A binding site that mixes hydrophobic side chains with polar groups and exposed backbone poses a double problem: a partner must cover the oily surface closely while supplying hydrogen bonds to the polar atoms it shields from water. Such a site, assembled from strands, helices and loops, was offered by a CheW-like domain-containing protein from a BD1-7 clade bacterium. No binding measurements entered this account; every structure and every effect was predicted.

Target sequence: MTQHLQQFLHVQCQQFDLLVPVSQIHEVVGSAAAGTQADQHTLRWRDETLPVMNLTAQLTGQADQQVGDYLILSGAEGNHNVAVGVSQVVNIESLAEDAFSEIPQLDFPFNDYFDKAYVHPQRQQCIYRLKDMTLLAEVGEPT

Starting minibinder, 71 residues: MSEEEELEKYLKESGLFDEKMIKAVLEVYKKRDDPKAFKELFKDVSKDSDEKNKFYDAIQMLILFLISKNQ

Structure prediction before any mutation:
Amino acid sequence: MTQHLQQFLHVQCQQFDLLVPVSQIHEVVGSAAAGTQADQHTLRWRDETLPVMNLTAQLTGQADQQVGDYLILSGAEGNHNVAVGVSQVVNIESLAEDAFSEIPQLDFPFNDYFDKAYVHPQRQQCIYRLKDMTLLAEVGEPT
Amino acid sequence: MSEEEELEKYLKESGLFDEKMIKAVLEVYKKRDDPKAFKELFKDVSKDSDEKNKFYDAIQMLILFLISKNQ
């Protein structure tokens, strides 16, 4: 039996480690490279003005979270792009589907963002796989 | 030993959390079926960023514990 390996971008949002399928990413734009083309609500990217979703702020409930990198993803139904802000990019992981575990039903605030968890065997740490971006388009600002 | 008692031992043996924090995480575990319970417990745990971050660290250990029990 041959296992299908998929590539994931490993990113961090403060203390949370996440995996984003590389196939969903149009580009990664560093905050420094974006410069004045980015603010808390929009990013000018090529010929588009994209809405920004600060994922670190959403996950931590802390609105003043700095964005280190923007992941350019397809938004709802694929009709537009969204700039998803994270704290930093770490590396790329290659994982098969059977490397992932179900996330326990705890109803904590970020369950809405992740569908699976990967337990890193050396670090004994959960790294969470991000859901399809269309599920993230309607999340409001943290209070 | 119950799963709650195993969780308490797991958190205590880490040496990372004081008794108040461990009690808060045990309450999250006990009330996990109530979608409003986590938000109320989070509000009560801390008014500053460092305690919120430590609470999130403890919650991630709870998640790791539960995944490990499922295997």
């Amino acid at each position: 039996m041959t296992q299908h390996l998929q590539q994931f971008l490993h990113v961090q949002c403060q203390q949370f480690d996440l995996l984003v399928p590389v196939s969903q990413i149009h580009e990664v734009v560093g905050s420094a490279a974006a410069g004045t083309q980015a603010d808390q609500h929009t990013l000018r990217w090529r010929d588009e003005t994209l809405p920004v979703m600060n994922l670190t702020a959403q996950l931590t409930g802390q609105a003043d979270q700095q964005v280190g990198d923007y992941l350019i993803l397809s938004g709802a139904e694929g009709n537009h792009n969204v700039a998803v802000g994270v704290s930093q990019v770490v590396n790329i992981e290659s994982l098969a589907e059977d490397a992932f575990s179900e996330i326990p039903q705890l109803d904590f605030p970020f369950n809405d963002y992740f569908d699976k968890a990967y337990v890193h065997p050396q670090r004994q740490q959960c790294i969470y796989r991000l859901k399809d971006m269309t599920l993230l388009a309607e999340v409001g600002e943290p209070t | 030993m119950s799963e709650e008692e195993e969780l308490e031992k797991y958190l205590k043996e880490s040496g990372l959390f004081d008794e108040k924090m461990i009690k808060a995480v045990l309450e999250v575990y006990k009330k996990r079926d109530d979608p409003k319970a986590f938000k109320e417990l989070f509000k009560d745990v801390s008014k500053d960023s460092d305690e919120k971050n430590k609470f999130y660290d403890a919650i991630q250990m709870l998640i790791l514990f539960l995944i490990s029990k499922n295997q």

The binder faced the site mainly with its fourth helix, assisted by the third. Each mutant was built from the best design so far, the incumbent, and compared with it.

The first mutant combined L62K and I67L on the fourth helix. L62 had rested against target L106, and I67 against target S101, P104 and V119. Predicted affinity fell sharply, and no reliable binding geometry emerged. A charge beside a leucine or a reshaped side chain at 67 could each have been responsible.

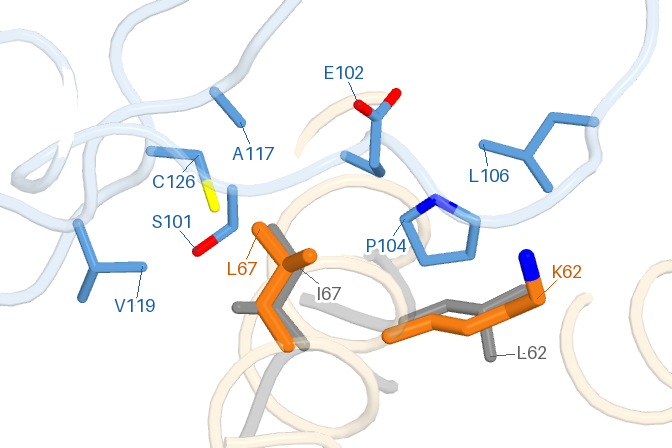
I67L and L62K near target S101, P104, L106 and V119, with old side chains in gray, new ones in orange and target residues in blue. In every panel, a dashed line is a polar contact in that particular model; some don't hold up in repeat predictions, and the text doesn't count them.

I67P altered only the isoleucine that touched target S101, P104 and V119. In the model, the binder appeared to bind much less tightly and could not be placed with confidence. Proline lacks an amide hydrogen, so it probably disturbed the helix as well as removing hydrophobic surface.

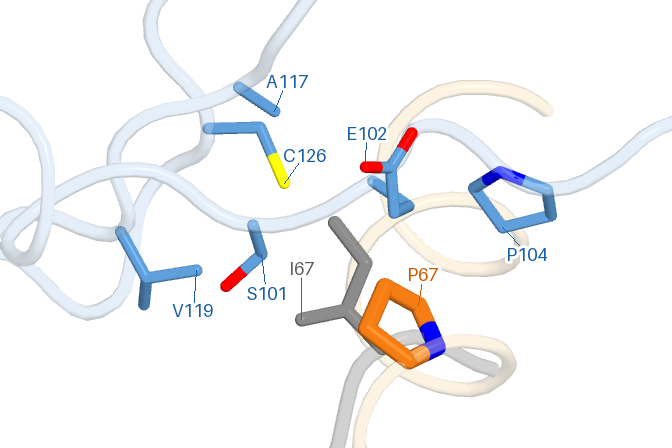
I67P, laid onto the earlier design's pose, near target S101, P104 and V119.

Y56V replaced a fourth-helix tyrosine that lay against target F16 and T60 and hydrogen-bonded to the backbone of target L59. The mutant was predicted to be neither stronger nor weaker, and was not adopted. Valine touched target Q15 and F16, suggesting that the ring and its hydrogen bond contributed little in this arrangement.

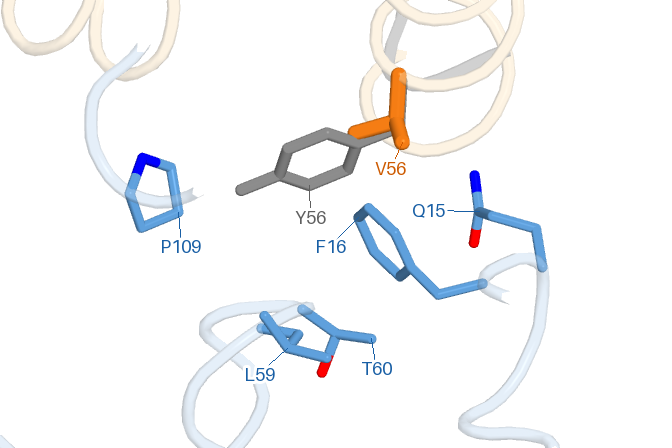
Y56V beside target Q15, F16, L59 and T60.

L64F and I67Y came together. Both original residues touched target V119; L64 also met target C126, and I67 target S101 and P104. Computed affinity decreased greatly, with no dependable pose. Two aromatic rings one helical turn apart may have crowded the target's strands.

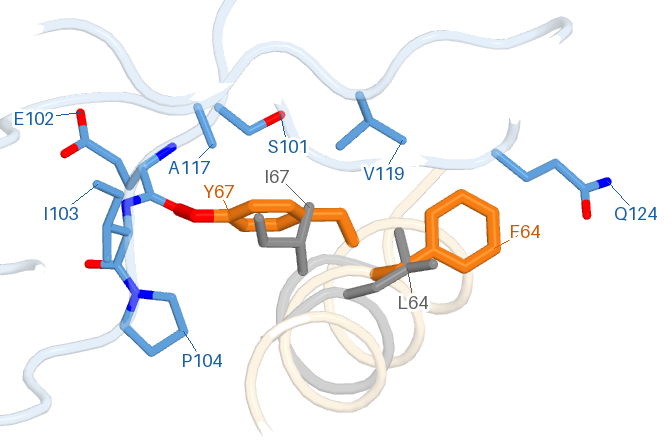
I67Y and L64F near target S101, P104, V119 and Q124.

L64F was then made alone, at the contact with target V119 and C126. The modelled binder appeared to bind about as tightly, so the incumbent stayed. The ring kept both partners and reached target Q124 and Q125, while binder N53 lost its hydrogen bond to target Q14. The previous loss therefore seemed to require I67Y, alone or in combination.

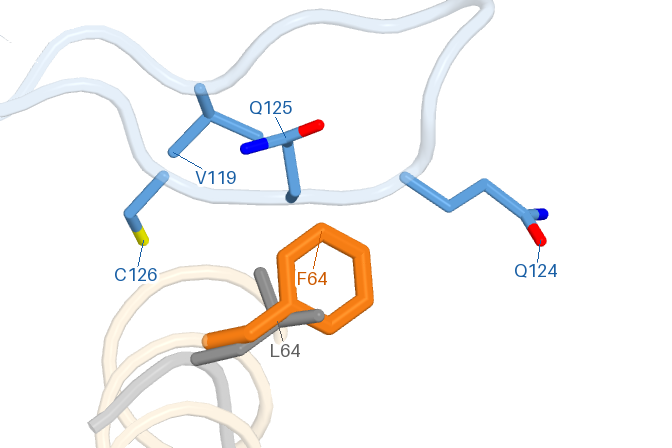
L64F beside target V119, Q124, Q125 and C126.

L62I and I67M changed the residues lying against target L106 and target S101, P104 and V119, respectively. This mutant was predicted to be much the weaker binder, and its placement was uncertain. Both replacements preserved hydrophobicity, so shape may have mattered, although their effects could not be separated.

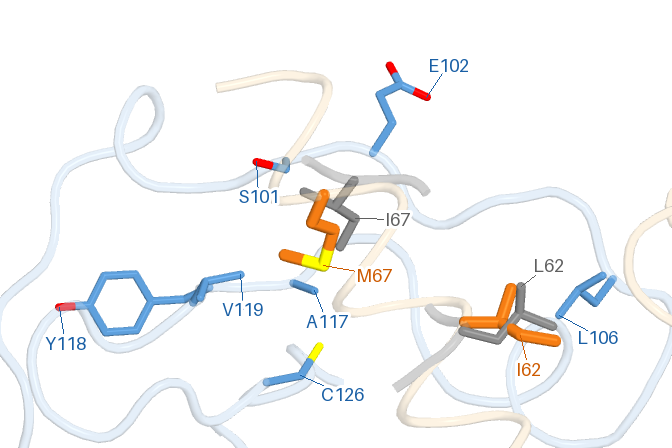
I67M and L62I near target S101, L106 and V119.

L66I moved a methyl branch in a fourth-helix residue that touched target P104. Predicted affinity increased, and this mutant became the incumbent. Isoleucine still met P104, but binder Y56 exchanged target T60 for P109 and F110, binder I59 gained target F110, and binder N53 lost its bond to target Q14. The benefit plausibly came from the helix settling differently against the target.

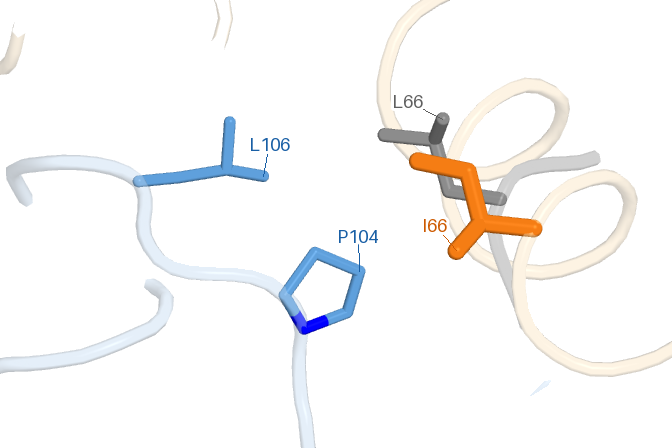
L66I beside target P104 and L106.

Y56F was paired with I67M. Y56 now touched target F16, P109 and F110, and I67 target S101 and V119. The binder appeared, by computation, to bind less tightly. F56 met target F16, T60 and F108, while M67 added target P104 and A117. Binder I59 and Q60 both lost target F110, and binder I63 lost target Y128. That loosened aromatic packing may explain the decline, but neither replacement could be singled out.

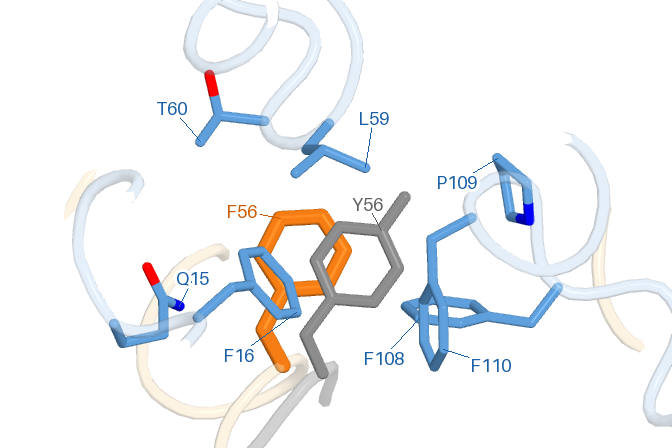
Y56F among target F16, T60, F108, P109 and F110.

L64A shortened the leucine covering target V119 and C126. The mutant was the weaker binder in the prediction. Alanine only grazed target Q124 and C126. Since phenylalanine had been tolerated, the position seemed to need enough hydrophobic bulk to reach V119.

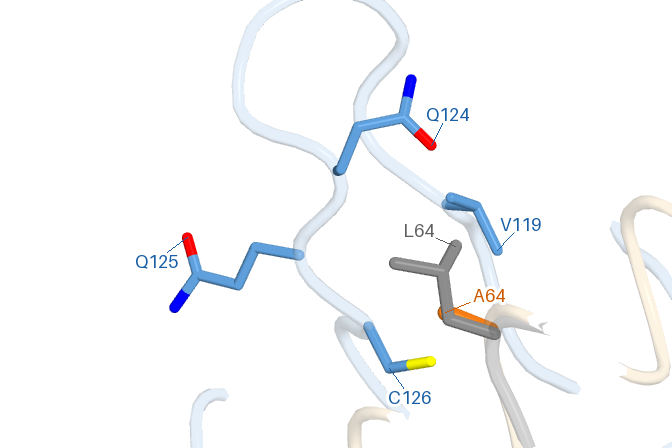
L64A near target V119, Q124 and C126.

N53E put a charge on a fourth-helix residue hydrogen-bonded to target Q15. Predicted affinity was maintained, and the incumbent was retained. A backbone hydrogen bond to Q15 persisted, which may be why the side chain mattered little.

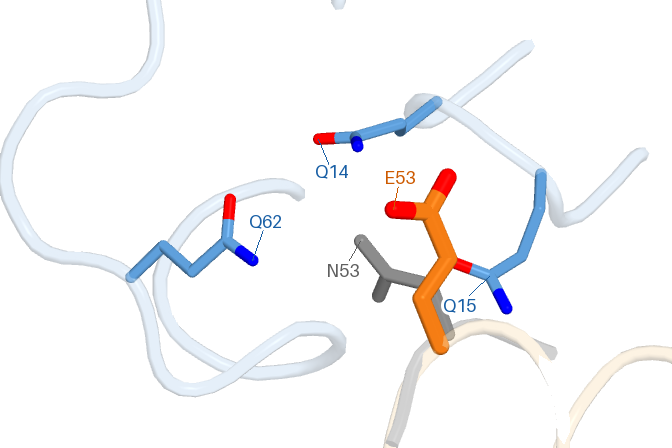
N53E near target Q14, Q15 and Q62.

F38M, on the third helix, accompanied K52R, on the fourth. F38 had lain against target D107, and K52 had hydrogen-bonded to the backbone of target T60. The modelled binder appeared to bind far more tightly, and both replacements were carried forward. R52 kept the backbone bond, M38 touched target L106, and binder F42 newly met target L106, D107 and F110. Flexible methionine may have let the third helix approach this loop, though neither replacement was tested alone.

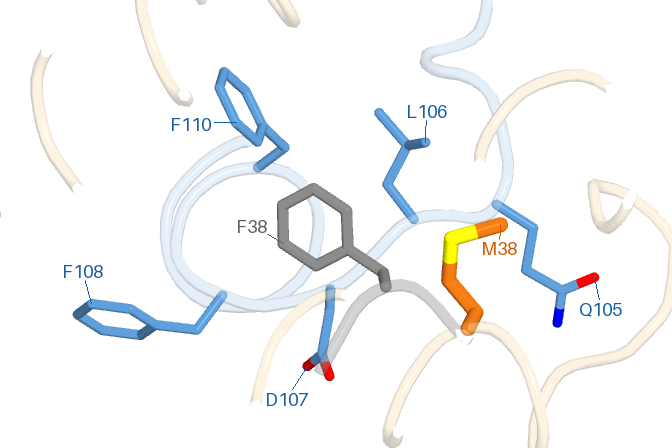
F38M near target L106, D107 and F110.

Y56M removed a ring that by now contacted target F16, F108, P109 and F110, with a hydrogen bond to the F108 backbone. The mutant was predicted to be a far weaker binder. Methionine kept only F16 and F110, and binder F42 traded its three partners for target F108. Dispensable in the starting design, the tyrosine had apparently become a support for the rearranged interface.

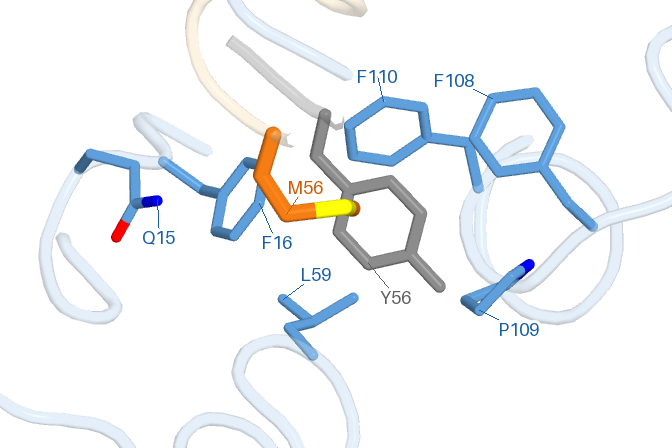
Y56M among target F16, F108, P109 and F110.

F42H was combined with Y56M. F42, on the third helix, covered target L106, D107 and F110, while Y56 touched target F16 and F108 through F110. Computed affinity dropped steeply. H42 hydrogen-bonded to the backbone of target L106 and D107 but left F110, and M56 touched only target F108 and F110. The new polar bonds evidently did not compensate for the lost packing.

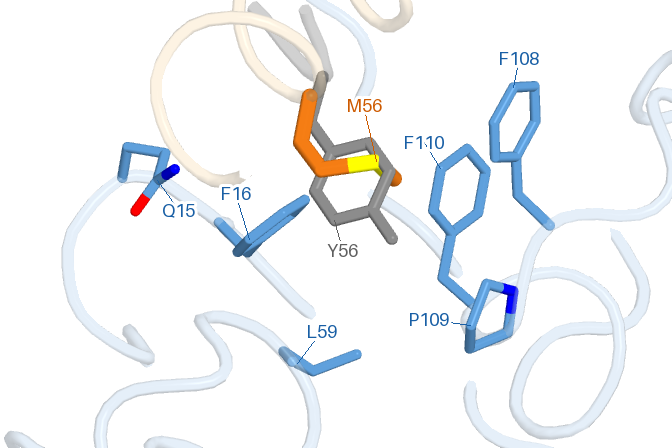
Y56M near target F16, F108 and F110 in the mutant also carrying F42H.

F42H alone replaced the ring lying on target L106, D107 and F110. In the prediction, the binder appeared to bind less tightly. Histidine touched D107 and hydrogen-bonded to the L106 backbone but lost F110, and binder Y56 lost its bond to target F108. The smaller, more polar ring was probably a poorer cover for this hydrophobic patch.

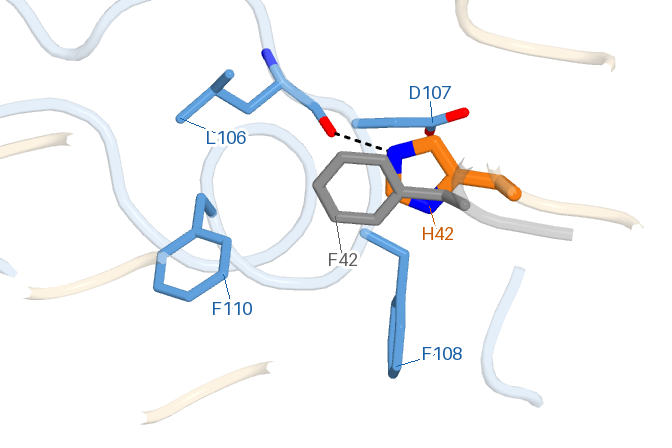
F42H beside target L106, D107 and F110.

S49R lengthened a fourth-helix residue that touched target Q62. The mutant was predicted to be neither stronger nor weaker, and was set aside. Arginine formed a hydrogen bond with Q62 and a salt bridge with target D64, and binder K39 paired with target D107, but binder Y56 lost its bond to target F108. Peripheral ion pairs often gain little because water already solvates their charges well.

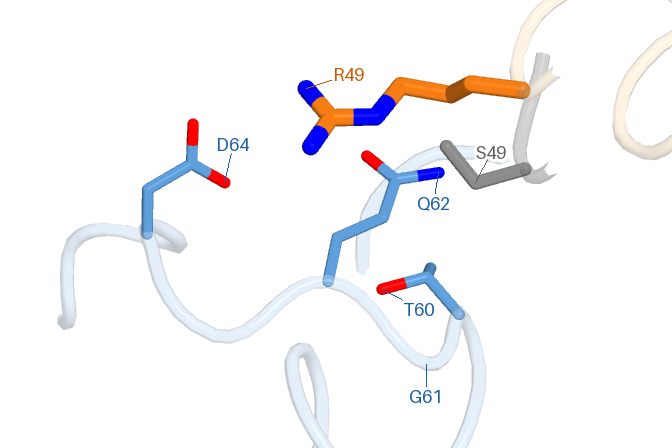
S49R near target Q62 and D64.

R32M and I59P altered a loop residue that just brushed target Q105 and a fourth-helix residue that rested on target F110. Predicted affinity decreased severely, leaving no credible pose. Proline within the main binding helix was the likelier cause, although it was not isolated.

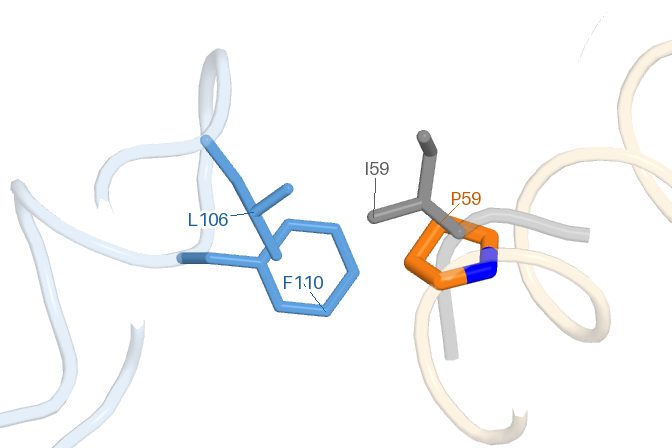
I59P near target L106 and F110.

F42M was joined by I63R. F42 touched target L106, D107 and F110, and I63, on the fourth helix, nestled among target P104, L106, F110, C126 and Y128. The binder appeared to bind far less tightly in the computation, and its orientation was unresolved. Burying a charge in that cluster would be costly, though F42M may also have contributed.

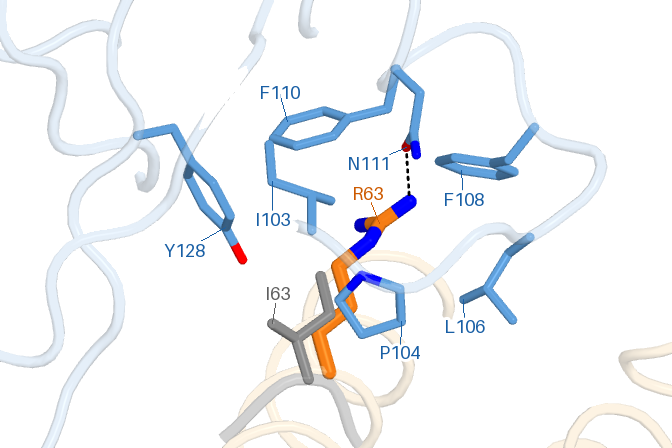
I63R among target P104, L106, F110 and Y128.

The best design carried F38M, K52R and L66I. Its interface was confidently modelled, and its predicted binding far exceeded that of the start.

Final sequence: MSEEEELEKYLKESGLFDEKMIKAVLEVYKKRDDPKAMKELFKDVSKDSDERNKFYDAIQMLILFIISKNQ

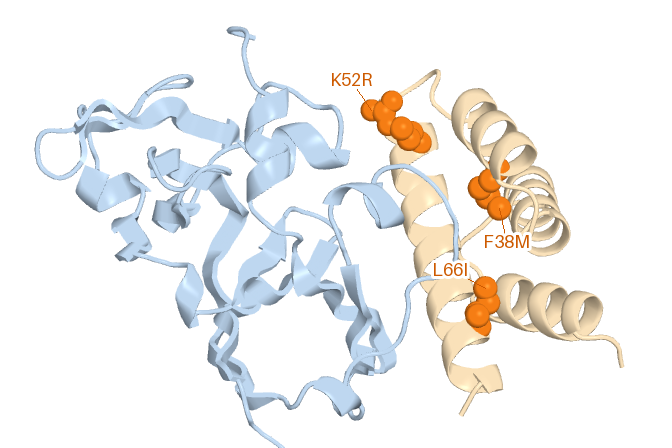
The final complex, with the target pale blue, the binder pale orange and side chains that differ from the start as orange spheres.

The predictions favored an unbroken fourth helix with a well-fitted hydrophobic face. Binder I63 filled the centre, I59 met target F110, isoleucine at 66 suited target P104, and position 64 needed leucine-like bulk over target V119 and C126. Position 67 was best left as isoleucine, although only proline was tested there alone. Once target residues 106 to 110 were closely engaged, the models preferred tyrosine at binder position 56 and phenylalanine at 42, supported by the M38 and R52 pair. Binder R52 and Q60, the latter never varied, supplied hydrogen bonds to target T60 and to target Q15 and Y128, respectively. The predictions gave no reward for added charge at 49 or 53, and argued against helical prolines, charges on the hydrophobic face, and trading the aromatic packing of F42 or Y56 for polar or flexible side chains.